The site to be covered on the Bacteroidota regulatory protein RecX is a largely helical surface where lysines and arginines lie among aromatic rings and a few acidic groups. The chemical problem is that these charged side chains are already comfortable in water, so a binder has to make up for whatever solvation it takes away.

The target sequence is: MKTERAYSIEEAKRKLEGYCAYQDRCHKEVVAKLREMRMIPEAIDQIVVHLIQENFLNEERFAQSFARGKFSIKKWGRNRIVSELKQRNISKYNIATALKEIDPEDYLKTLDALAEKRLAQITERNPQKRKKKLADYLLYRGWESHLVYEKLKELVP

The starting design, a helical minibinder of 78 residues, is: SSEIEEILDEVREELAKVESKDDLVDILLYAIYQMLREGGIYGVSPSEIEDYLESKSAEQLRNHEEVAYKFFDELRRR

Folding the sequences together gives this model.
């Protein structure tokens, strides 16, 4: 492996400012990036404090953007959004705040549209197998079981 | 064939019904996720699979078997 010059703390600050400005980042992502740059723990702590103080790194803002984007663009259900935020070590309080970005009426309308769209894509003709494929897909995307099975009763008699 | 081959065959028909890259990514993401679970491979997040798929063009995604097997090859190299 070829060796390259280590980043100074000031160089790392500038690089991480750009990294955070490109899109909101969580603490875990920032620390991982700094470790890739071979920064020592003391330097990592110093840079993270700088990023927080200058509002480049804000986990509440990250969580809200994440939830909004994953729901609106990718049509993820709440269970999947929560799971992904937990994997990123987002606090339960910031997760709760992020979920408020999802309008309850829009949530149910999105499930309806998603279920109908997916059902049209499924080529299986056996009704019971169609129900299973649709249920598995919606559960995988993080929609709550009671909502999924209620929708199945409506769409796949 | 294996259950993985069955998934890939079924996905071919689903992909033929969609035109947008977003729908191609959505279908393939779920297919690869299913293949990982059938193969007993855990610890790969859907976000990792999504990032891989988003790096491809729509034309590349239509060659879905190559895309899926290349992803598995990349996992083996970790």
């Amino acid at each position: 492996m070829k060796t390259e010059r280590a980043y100074s703390i000031e160089e790392a600050k500038r690089k991480l400012e750009g990294y955070c400005a490109y899109q909101d980042r969580c603490h875990k992502e920032v620390v991982a990036k700094l470790r890739e740059m071979r920064m020592i723990p003391e330097a990592i702590d110093q840079i993270v404090v700088h990023l927080i103080q200058e509002n480049f790194l804000n986990e509440e803002r990250f969580a809200q953007s994440f939830a909004r984007g994953k729901f609106s663009i990718k049509k993820w259900g709440r269970n999947r959004i929560v799971s992904e935020l937990k994997q990123r070590n987002i606090s339960k309080y910031n997760i709760a705040t992020a979920l408020k970005e999802i309008d309850p009426e829009d949530y149910l309308k999105t499930l309806d549209a998603l279920a109908e769209k997916r059902l049209a894509q499924i080529t299986e003709r056996n009704p019971q197998k169609r129900k299973k494929k649709l249920a598995d897909y919606l559960l995988y995307r993080g929609w709550e079981s009671h909502l999924v099975y209620e929708k199945l009763k409506e769409l796949v008699p | 064939s294996s259950e993985i081959e069955e998934i890939l065959d079924e996905v071919r028909e689903e992909l033929a019904k969609v035109e947008s890259k977003d729908d191609l990514v959505d279908i393939l993401l779920y297919a690869i996720y299913q293949m990982l679970r059938e193969g007993g491979i855990y610890g790969v997040s859907p976000s990792e699979i999504e990032d891989y798929l988003e790096s491809k063009s729509a034309e590349q995604l239509r060659n879905h078997e190559e895309v899926a097997y290349k992803f598995f090859d990349e996992l083996r190299r970790r």

All structures and binding effects here are inferred by computation, not observed in experiments. Each mutant is made from, and compared with, the parent, meaning the best design up to that point.

## Mutant 1: S47K

S47K is predicted to bind far worse. In the parent, Ser47 on helix 3 hydrogen-bonds to the target's Glu84 and Arg88, whereas the mutant cannot be placed reliably. A long, positive side chain beside Arg88 plausibly brings repulsion or crowding.

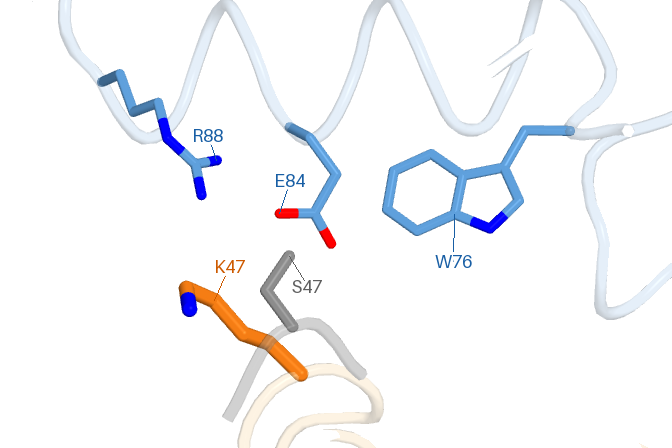
S47K near the target's Trp76, Glu84 and Arg88, with the old side chain in gray, the new one in orange and target residues in blue. These views use one predicted model apiece and draw its polar contacts as dashes; a bond that most other predictions lack is treated as absent in the text.

## Mutant 2: E50F

E50F also ranks far lower. Glu50, on helix 3, forms salt bridges with the target's Lys70 and Lys74 and rests against the latter. No dependable binding mode emerges with phenylalanine, probably because the ring adds bulk while leaving those lysines without their counter-charge.

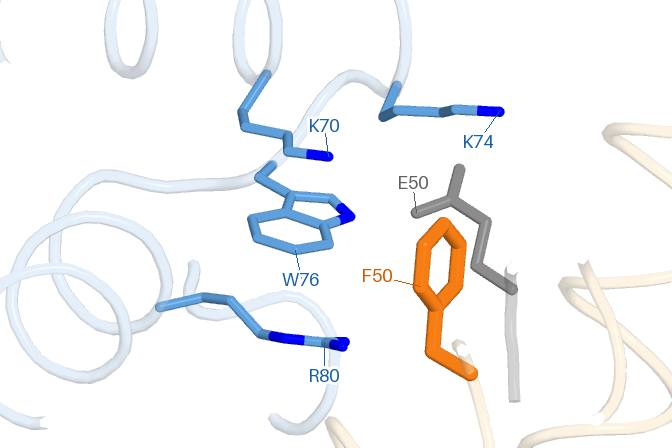
E50F with the target's Lys70, Lys74, Trp76 and Arg80.

## Mutant 3: V11A

V11A is predicted to be harmless, with no gain, and is not kept. Neither side chain at this helix 1 position holds a target contact. Elsewhere, the binder's Lys17 loses its hydrogen bond to the target's Ala120 backbone, and the binder's Asp26 lets go of the target's Tyr137 and Arg141. The contacts do not explain why these losses cost so little.

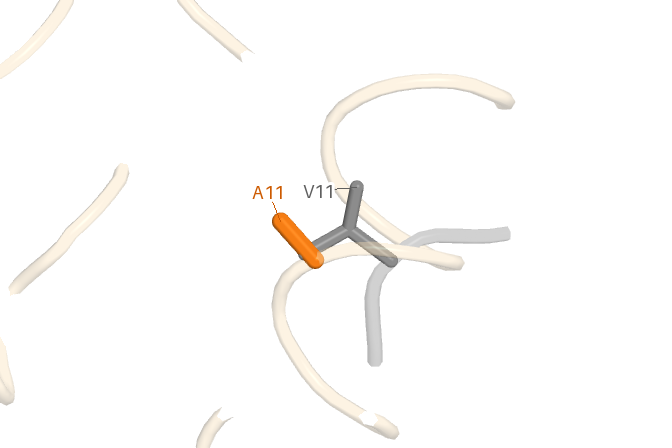
V11A, with no target residue near enough to draw.

## Mutant 4: E10A/D26E/Y30I

E10A/D26E/Y30I gives a large predicted loss. In the parent, Glu10 on helix 1 pairs with the target's Lys133. On helix 2, Asp26 engages the target's Tyr137 and Arg141, and Tyr30 lies against its Tyr137 and Tyr140. The mutant's placement is uncertain, and the deleted charge, the longer acid and the missing ring could each contribute.

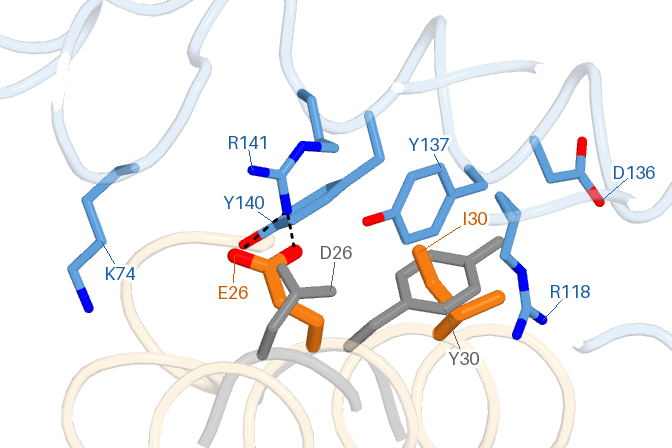
Y30I and D26E among the target's Arg118, Asp136, Tyr137, Tyr140 and Arg141.

## Mutant 5: S47D

S47D is predicted to bind better and becomes the parent. The serine's hydrogen bonds to the target's Glu84 and Arg88 give way to salt bridges with its Lys70 and Arg88. Aspartate does sit close to the like-charged Glu84, but the basic neighbors apparently outweigh that. Together with the lysine result, this suggests that position 47 faces an effectively positive patch.

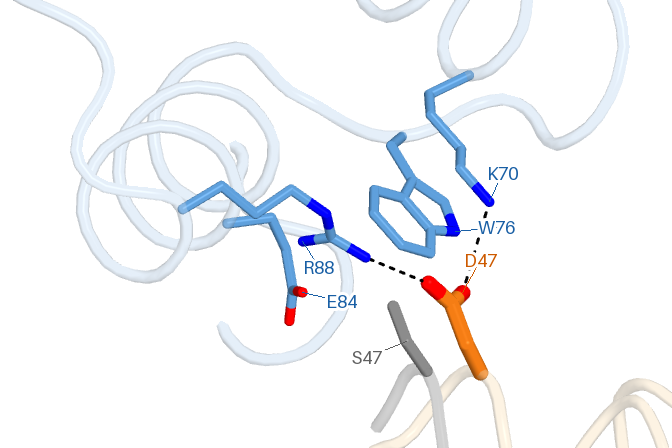
S47D beside the target's Lys70, Trp76, Glu84 and Arg88.

## Mutant 6: E10N/P46E/E50D

E10N/P46E/E50D ranks lower than the new parent. Asn10 loses the salt bridge to the target's Lys133. On helix 3, Glu46 pairs with the target's Arg80, which proline only leaned on, and Asp50 keeps the bridge to the target's Lys74 but no longer packs against it. The new ion pair seemingly fails to cover the losses, which may include proline's backbone rigidity.

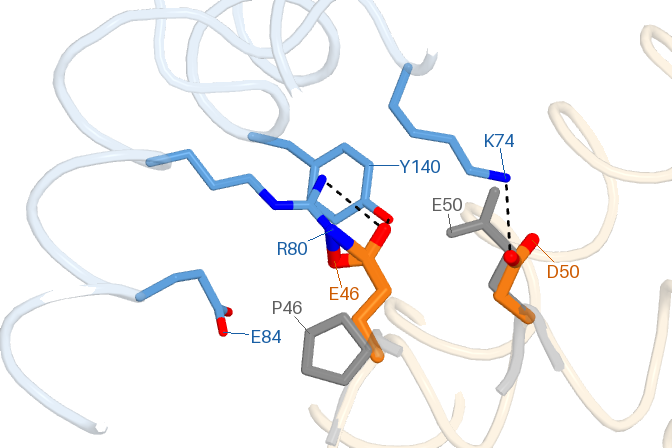
P46E and E50D with the target's Lys74, Arg80, Glu84 and Tyr140.

## Mutant 7: E14L/Y30F/E54D

The E14L/Y30F/E54D mutant is expected to be a weaker binder. Position 14, on helix 1, trades a salt bridge with the target's Arg118 for packing against its Gln121. Phe30 still meets the target's Tyr137 and Tyr140 and adds Asp136. On helix 3, Asp54 pairs with the target's Lys74, where this parent's Glu54 has no lasting contact.

Meanwhile, the binder's Lys17 comes away from the target's Ala120 and Thr123, and the binder's Ile27 from Gln121. Loosening around helix 1 is a reasonable suspect, though no substitution is isolated.

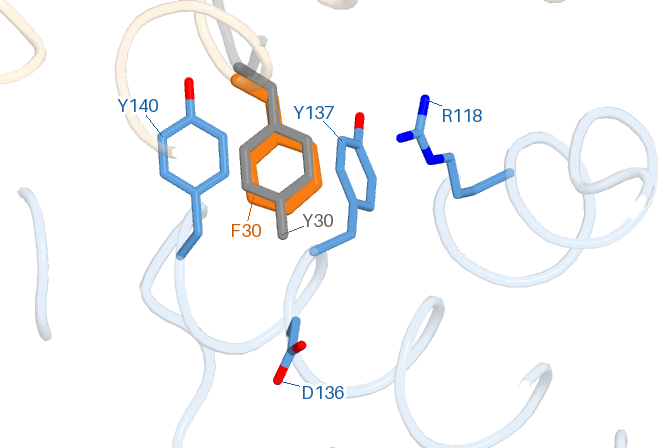
Y30F against the target's Arg118, Asp136, Tyr137 and Tyr140.

## Mutant 8: E10Y/K17L/D23N

E10Y/K17L/D23N is predicted to be very harmful. The parent's Glu10 and Asp23 (helix 2) pair with the target's Lys133 and Lys117, while Lys17 (helix 1) bonds to the target's Ala120 backbone and lies along its Gln121 and Thr123. The mutant yields no trustworthy complex, perhaps because neutral replacements cannot sustain these polar links.

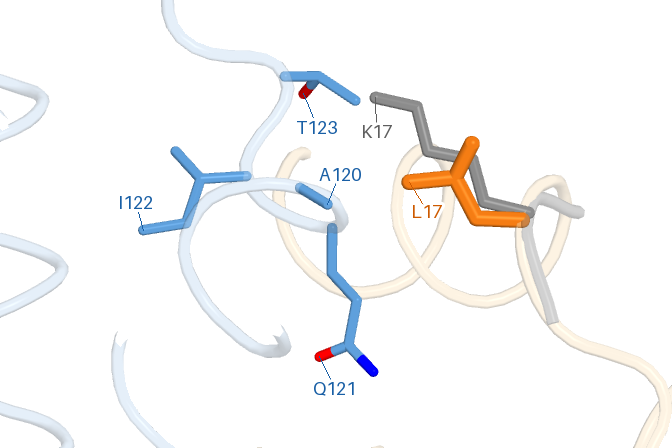
K17L, overlaid on the parent's pose, with the target's Ala120, Gln121, Ile122 and Thr123.

## Mutant 9: E10D/V18I/D26A

E10D/V18I/D26A ranks far lower, with no reliable bound structure. Alanine removes the carboxylate that Asp26 offers the target's Tyr137 and Arg141. Asp10 may be too short to reach the target's Lys133, and Ile18 enlarges a loop residue that rests on the target's Gln121. Their separate effects are unknown.

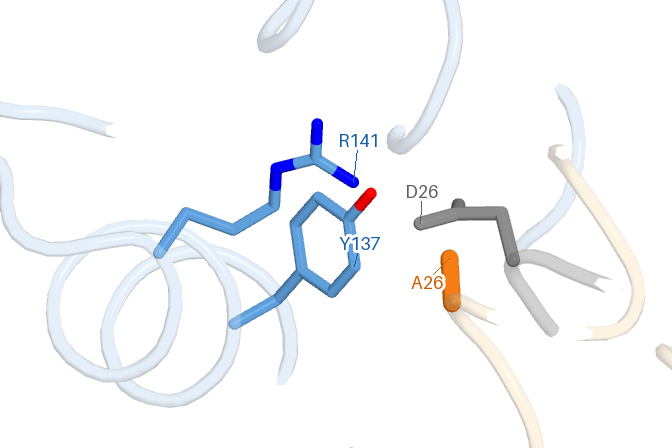
D26A, overlaid on the parent's pose, facing the target's Tyr137 and Arg141.

## Mutant 10: E74M

E74M ranks about level with the parent and is not adopted. The binder's position 74, on helix 5, makes no persistent target contact as glutamate or methionine, which probably explains the tolerance. The binder's Lys17 stops packing against the target's Thr123 at no evident cost.

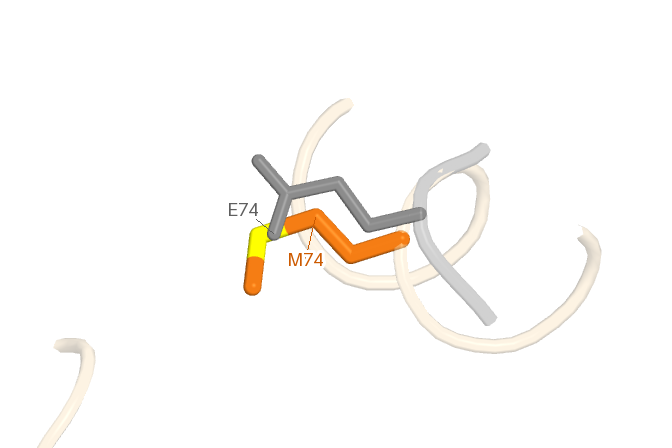
E74M, with no target residue within drawing range.

## Mutant 11: E10A/L29W/E50N

E10A/L29W/E50N is expected to make a much weaker binder. It removes the acids that pair with the target's Lys133 and Lys74, and puts a large ring on helix 2 where Leu29 only grazes the target's Tyr140. Lost attraction and crowding are both plausible, but the modelled complex is too uncertain to distinguish them.

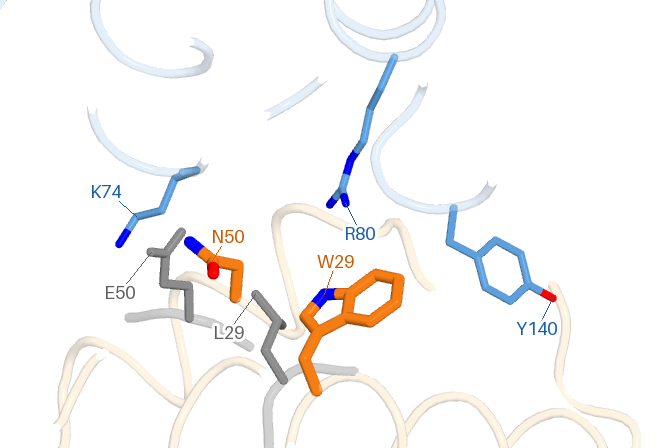
E50N and L29W with the target's Lys74, Arg80 and Tyr140.

## Mutant 12: A58P

A58P leaves predicted binding essentially unchanged, so the parent stays. Neither residue at this helix 4 position engages the target steadily. Proline often disrupts helices, but the backbone here appears to accommodate it.

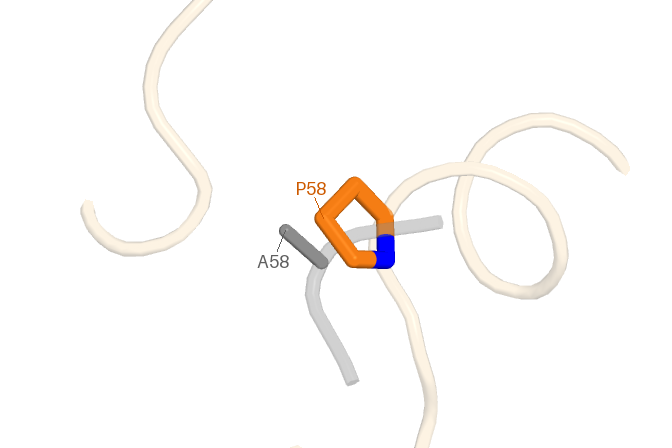
A58P, with no target residue close enough to show.

## Mutant 13: E10F/E14K/E50L

With E10F/E14K/E50L, the design is predicted to bind far worse. The parent's glutamates pair with the target's Lys133, Arg118 and Lys74, respectively. Hydrophobic residues cannot replace those bridges, and Lys14 would face a like charge, which likely explains why no convincing complex forms in the model.

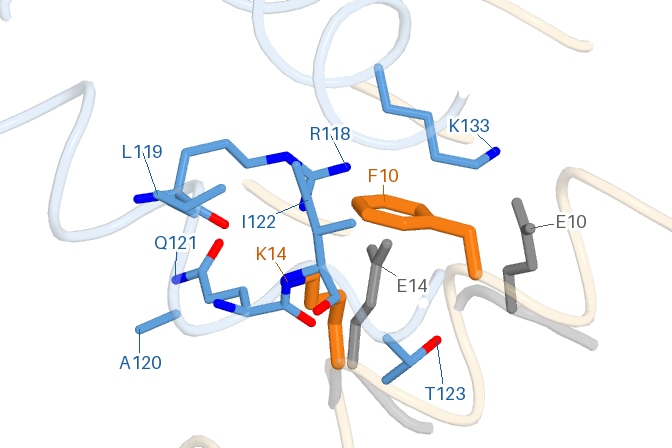
E14K and E10F, overlaid on the parent's pose, near the target's Arg118 to Thr123 stretch and Lys133.

## Mutant 14: S55A

S55A is predicted to be neutral and is not carried forward. Although it shares helix 3 with Asp47 and Glu50, position 55 has no stable target contact before or after, so its hydroxyl seems dispensable.

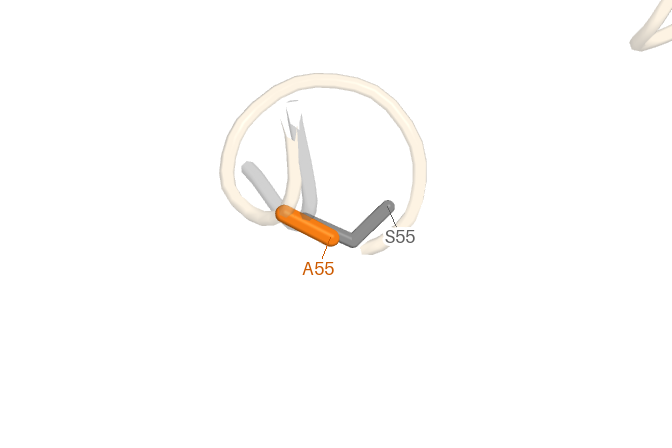
S55A, with no target residue nearby to display.

## Mutant 15: K17M/D23P/P46E

A large predicted loss follows from K17M/D23P/P46E, and the mutant's position on the target is unresolved. Methionine lacks the amine that Lys17 can offer the target's Ala120 backbone. Pro23 removes the charge paired with the target's Lys117 and may distort helix 2. Glu46 again replaces the proline lying against the target's Arg80, but its own effect remains unknown.

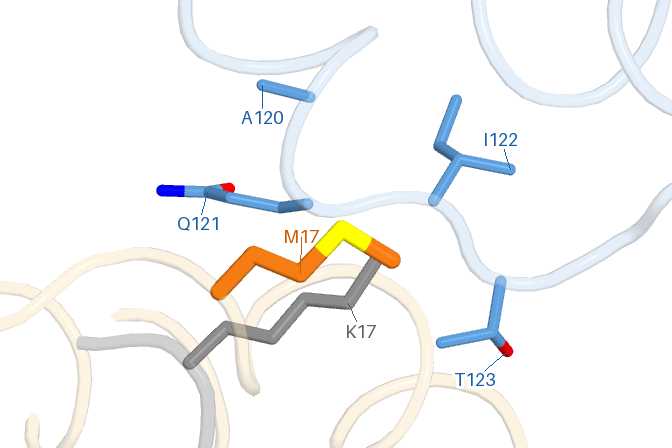
K17M, overlaid on the parent's pose, beside the target's Ala120, Gln121, Ile122 and Thr123.

## Mutant 16: L29A/Q34L/L75M

L29A/Q34L/L75M brings a predicted gain, and these substitutions join S47D in the parent. Ala29, like leucine, only brushes the target's Tyr140. Positions 34 (helix 2) and 75 (helix 5) have no sustained target contact in either form.

The contacts do not explain the gain. Indeed, the binder's Lys17 and Glu50 stop packing against the target's Thr123 and Lys74, and Asp26 loses its hydrogen bond to the target's Tyr137. The binder's own helices may fit together better, but that is conjecture, and no single substitution can take the credit.

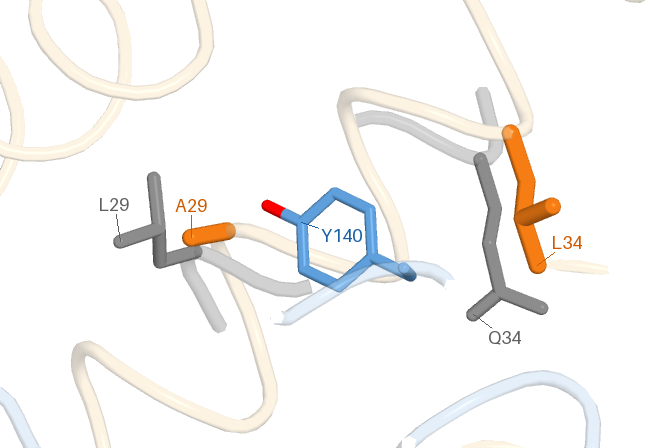
L29A and Q34L with the target's Tyr140.

## Mutant 17: E13L/D23S/A29K

E13L/D23S/A29K ranks far below this parent. Glu13, on helix 1, hydrogen-bonds to and rests against the target's Thr123, Asp23 pairs with its Lys117, and Ala29 skims its Tyr140. The mutant has no credible bound arrangement. Removing acids while adding a lysine makes the binder less negative, which probably suits this basic surface poorly.

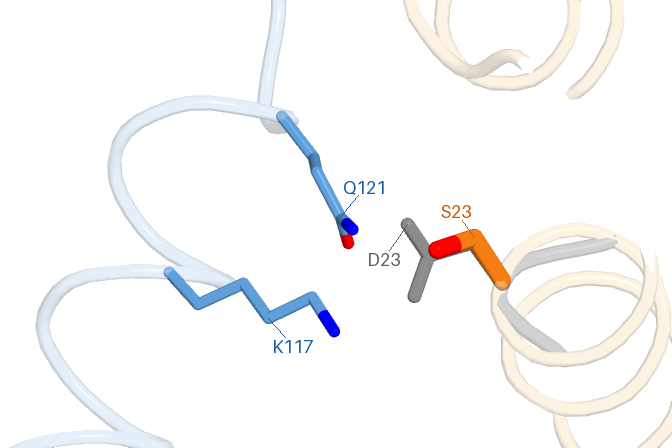
D23S, overlaid on the parent's pose, near the target's Lys117 and Gln121.

## Mutant 18: E14T/D23Q/D26I

E14T/D23Q/D26I is predicted to bind much worse. The respective salt bridges to the target's Arg118, Lys117 and Arg141 all disappear. Thr14 settles against the target's Gln121, Gln23 hardly reaches its Lys117, and Ile26 only grazes its Tyr137 and Arg141. The binder's Lys17 also loses the target's Ala120, and the binder's Val18 and Ile27 leave Gln121, suggesting that the ion pairs help hold neighboring contacts in place.

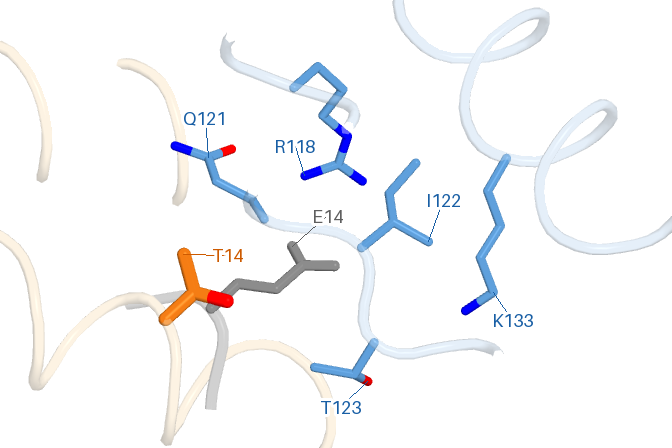
E14T with the target's Arg118, Gln121, Ile122, Thr123 and Lys133.

## Mutant 19: E14R

E14R alone produces a large predicted loss. Where glutamate pairs with the target's Arg118, arginine sets a like charge beside it. Arg14 does hydrogen-bond to and pack against the target's Gln121, but the binder's Val18 and Ile27 lose that residue, and Lys17 loses its bond to the target's Ala120. Repulsion and disturbed packing are the likely causes, consistent with the lower ranking of every other mutant lacking Glu14.

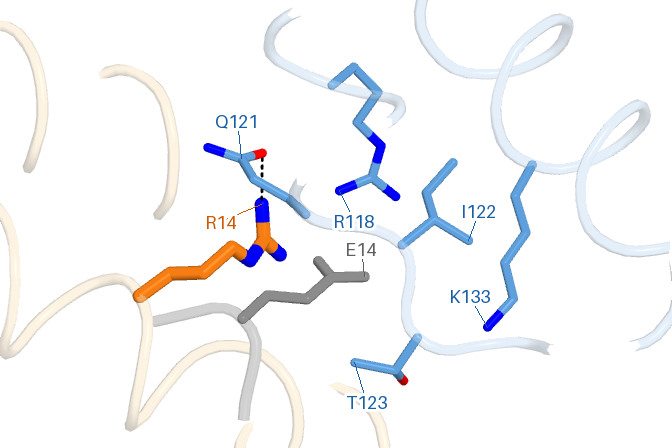
E14R with the target's Arg118, Gln121, Ile122, Thr123 and Lys133.

## What the predictions favor

The best design overall is mutant 16, which carries L29A/Q34L/S47D/L75M. It ranks far above the starting design, and its interface is modelled with confidence.

Its sequence is: SSEIEEILDEVREELAKVESKDDLVDILAYAIYLMLREGGIYGVSPDEIEDYLESKSAEQLRNHEEVAYKFFDEMRRR

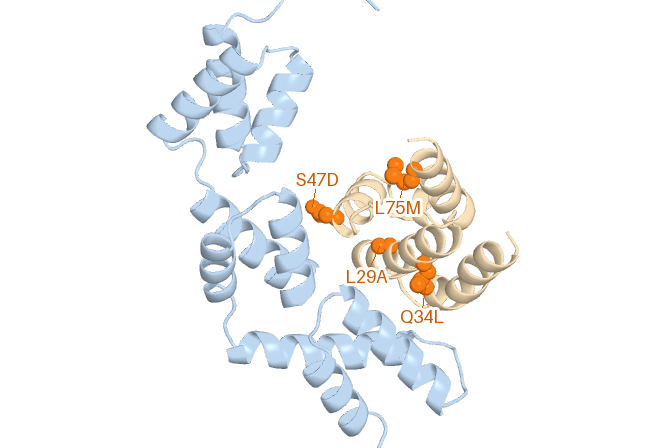
The final complex, with the target in pale blue, the binder in pale orange and the L29A/Q34L/S47D/L75M side chains as orange spheres.

The predictions favor acidic side chains on either side of an aromatic contact. On binder helix 3, Asp47 pairs with the target's Lys70, Lys74 and Arg88, while Glu50 and Glu54 also engage that Lys74. Both Asp47 and Glu50 lie against the target's Trp76. On helices 1 and 2, Glu14, Asp23 and Asp26 meet the target's Arg118, Lys117 and Arg141. Single substitutions support acids at 14, 47 and 50, whereas the case for 23 and 26 rests on combined mutants. Glu10 is less certain still: every combination replacing it ranks lower, yet its salt bridge is not among the final contacts.

Between the charged patches, the binder's Tyr30 covers the target's Tyr137 and Tyr140, Tyr33 joins it on Tyr140, and Pro46 fits against the target's Arg80 and Tyr140. The target's Ala120 to Thr123 stretch takes hydrogen bonds from the binder's Glu13 and Lys17, and aliphatic packing from the binder's Val18 and Ile27. These side chains look worth preserving, although none is tested alone. Binder positions 11, 55, 58 and 74 tolerate the substitutions tried, and the changes at 29, 34 and 75 are supported only as a set.

Above all, the predictions argue against positive charge at binder positions 14 and 47, and against trading paired acids for neutral or hydrophobic residues, even when the replacement picks up a contact of its own.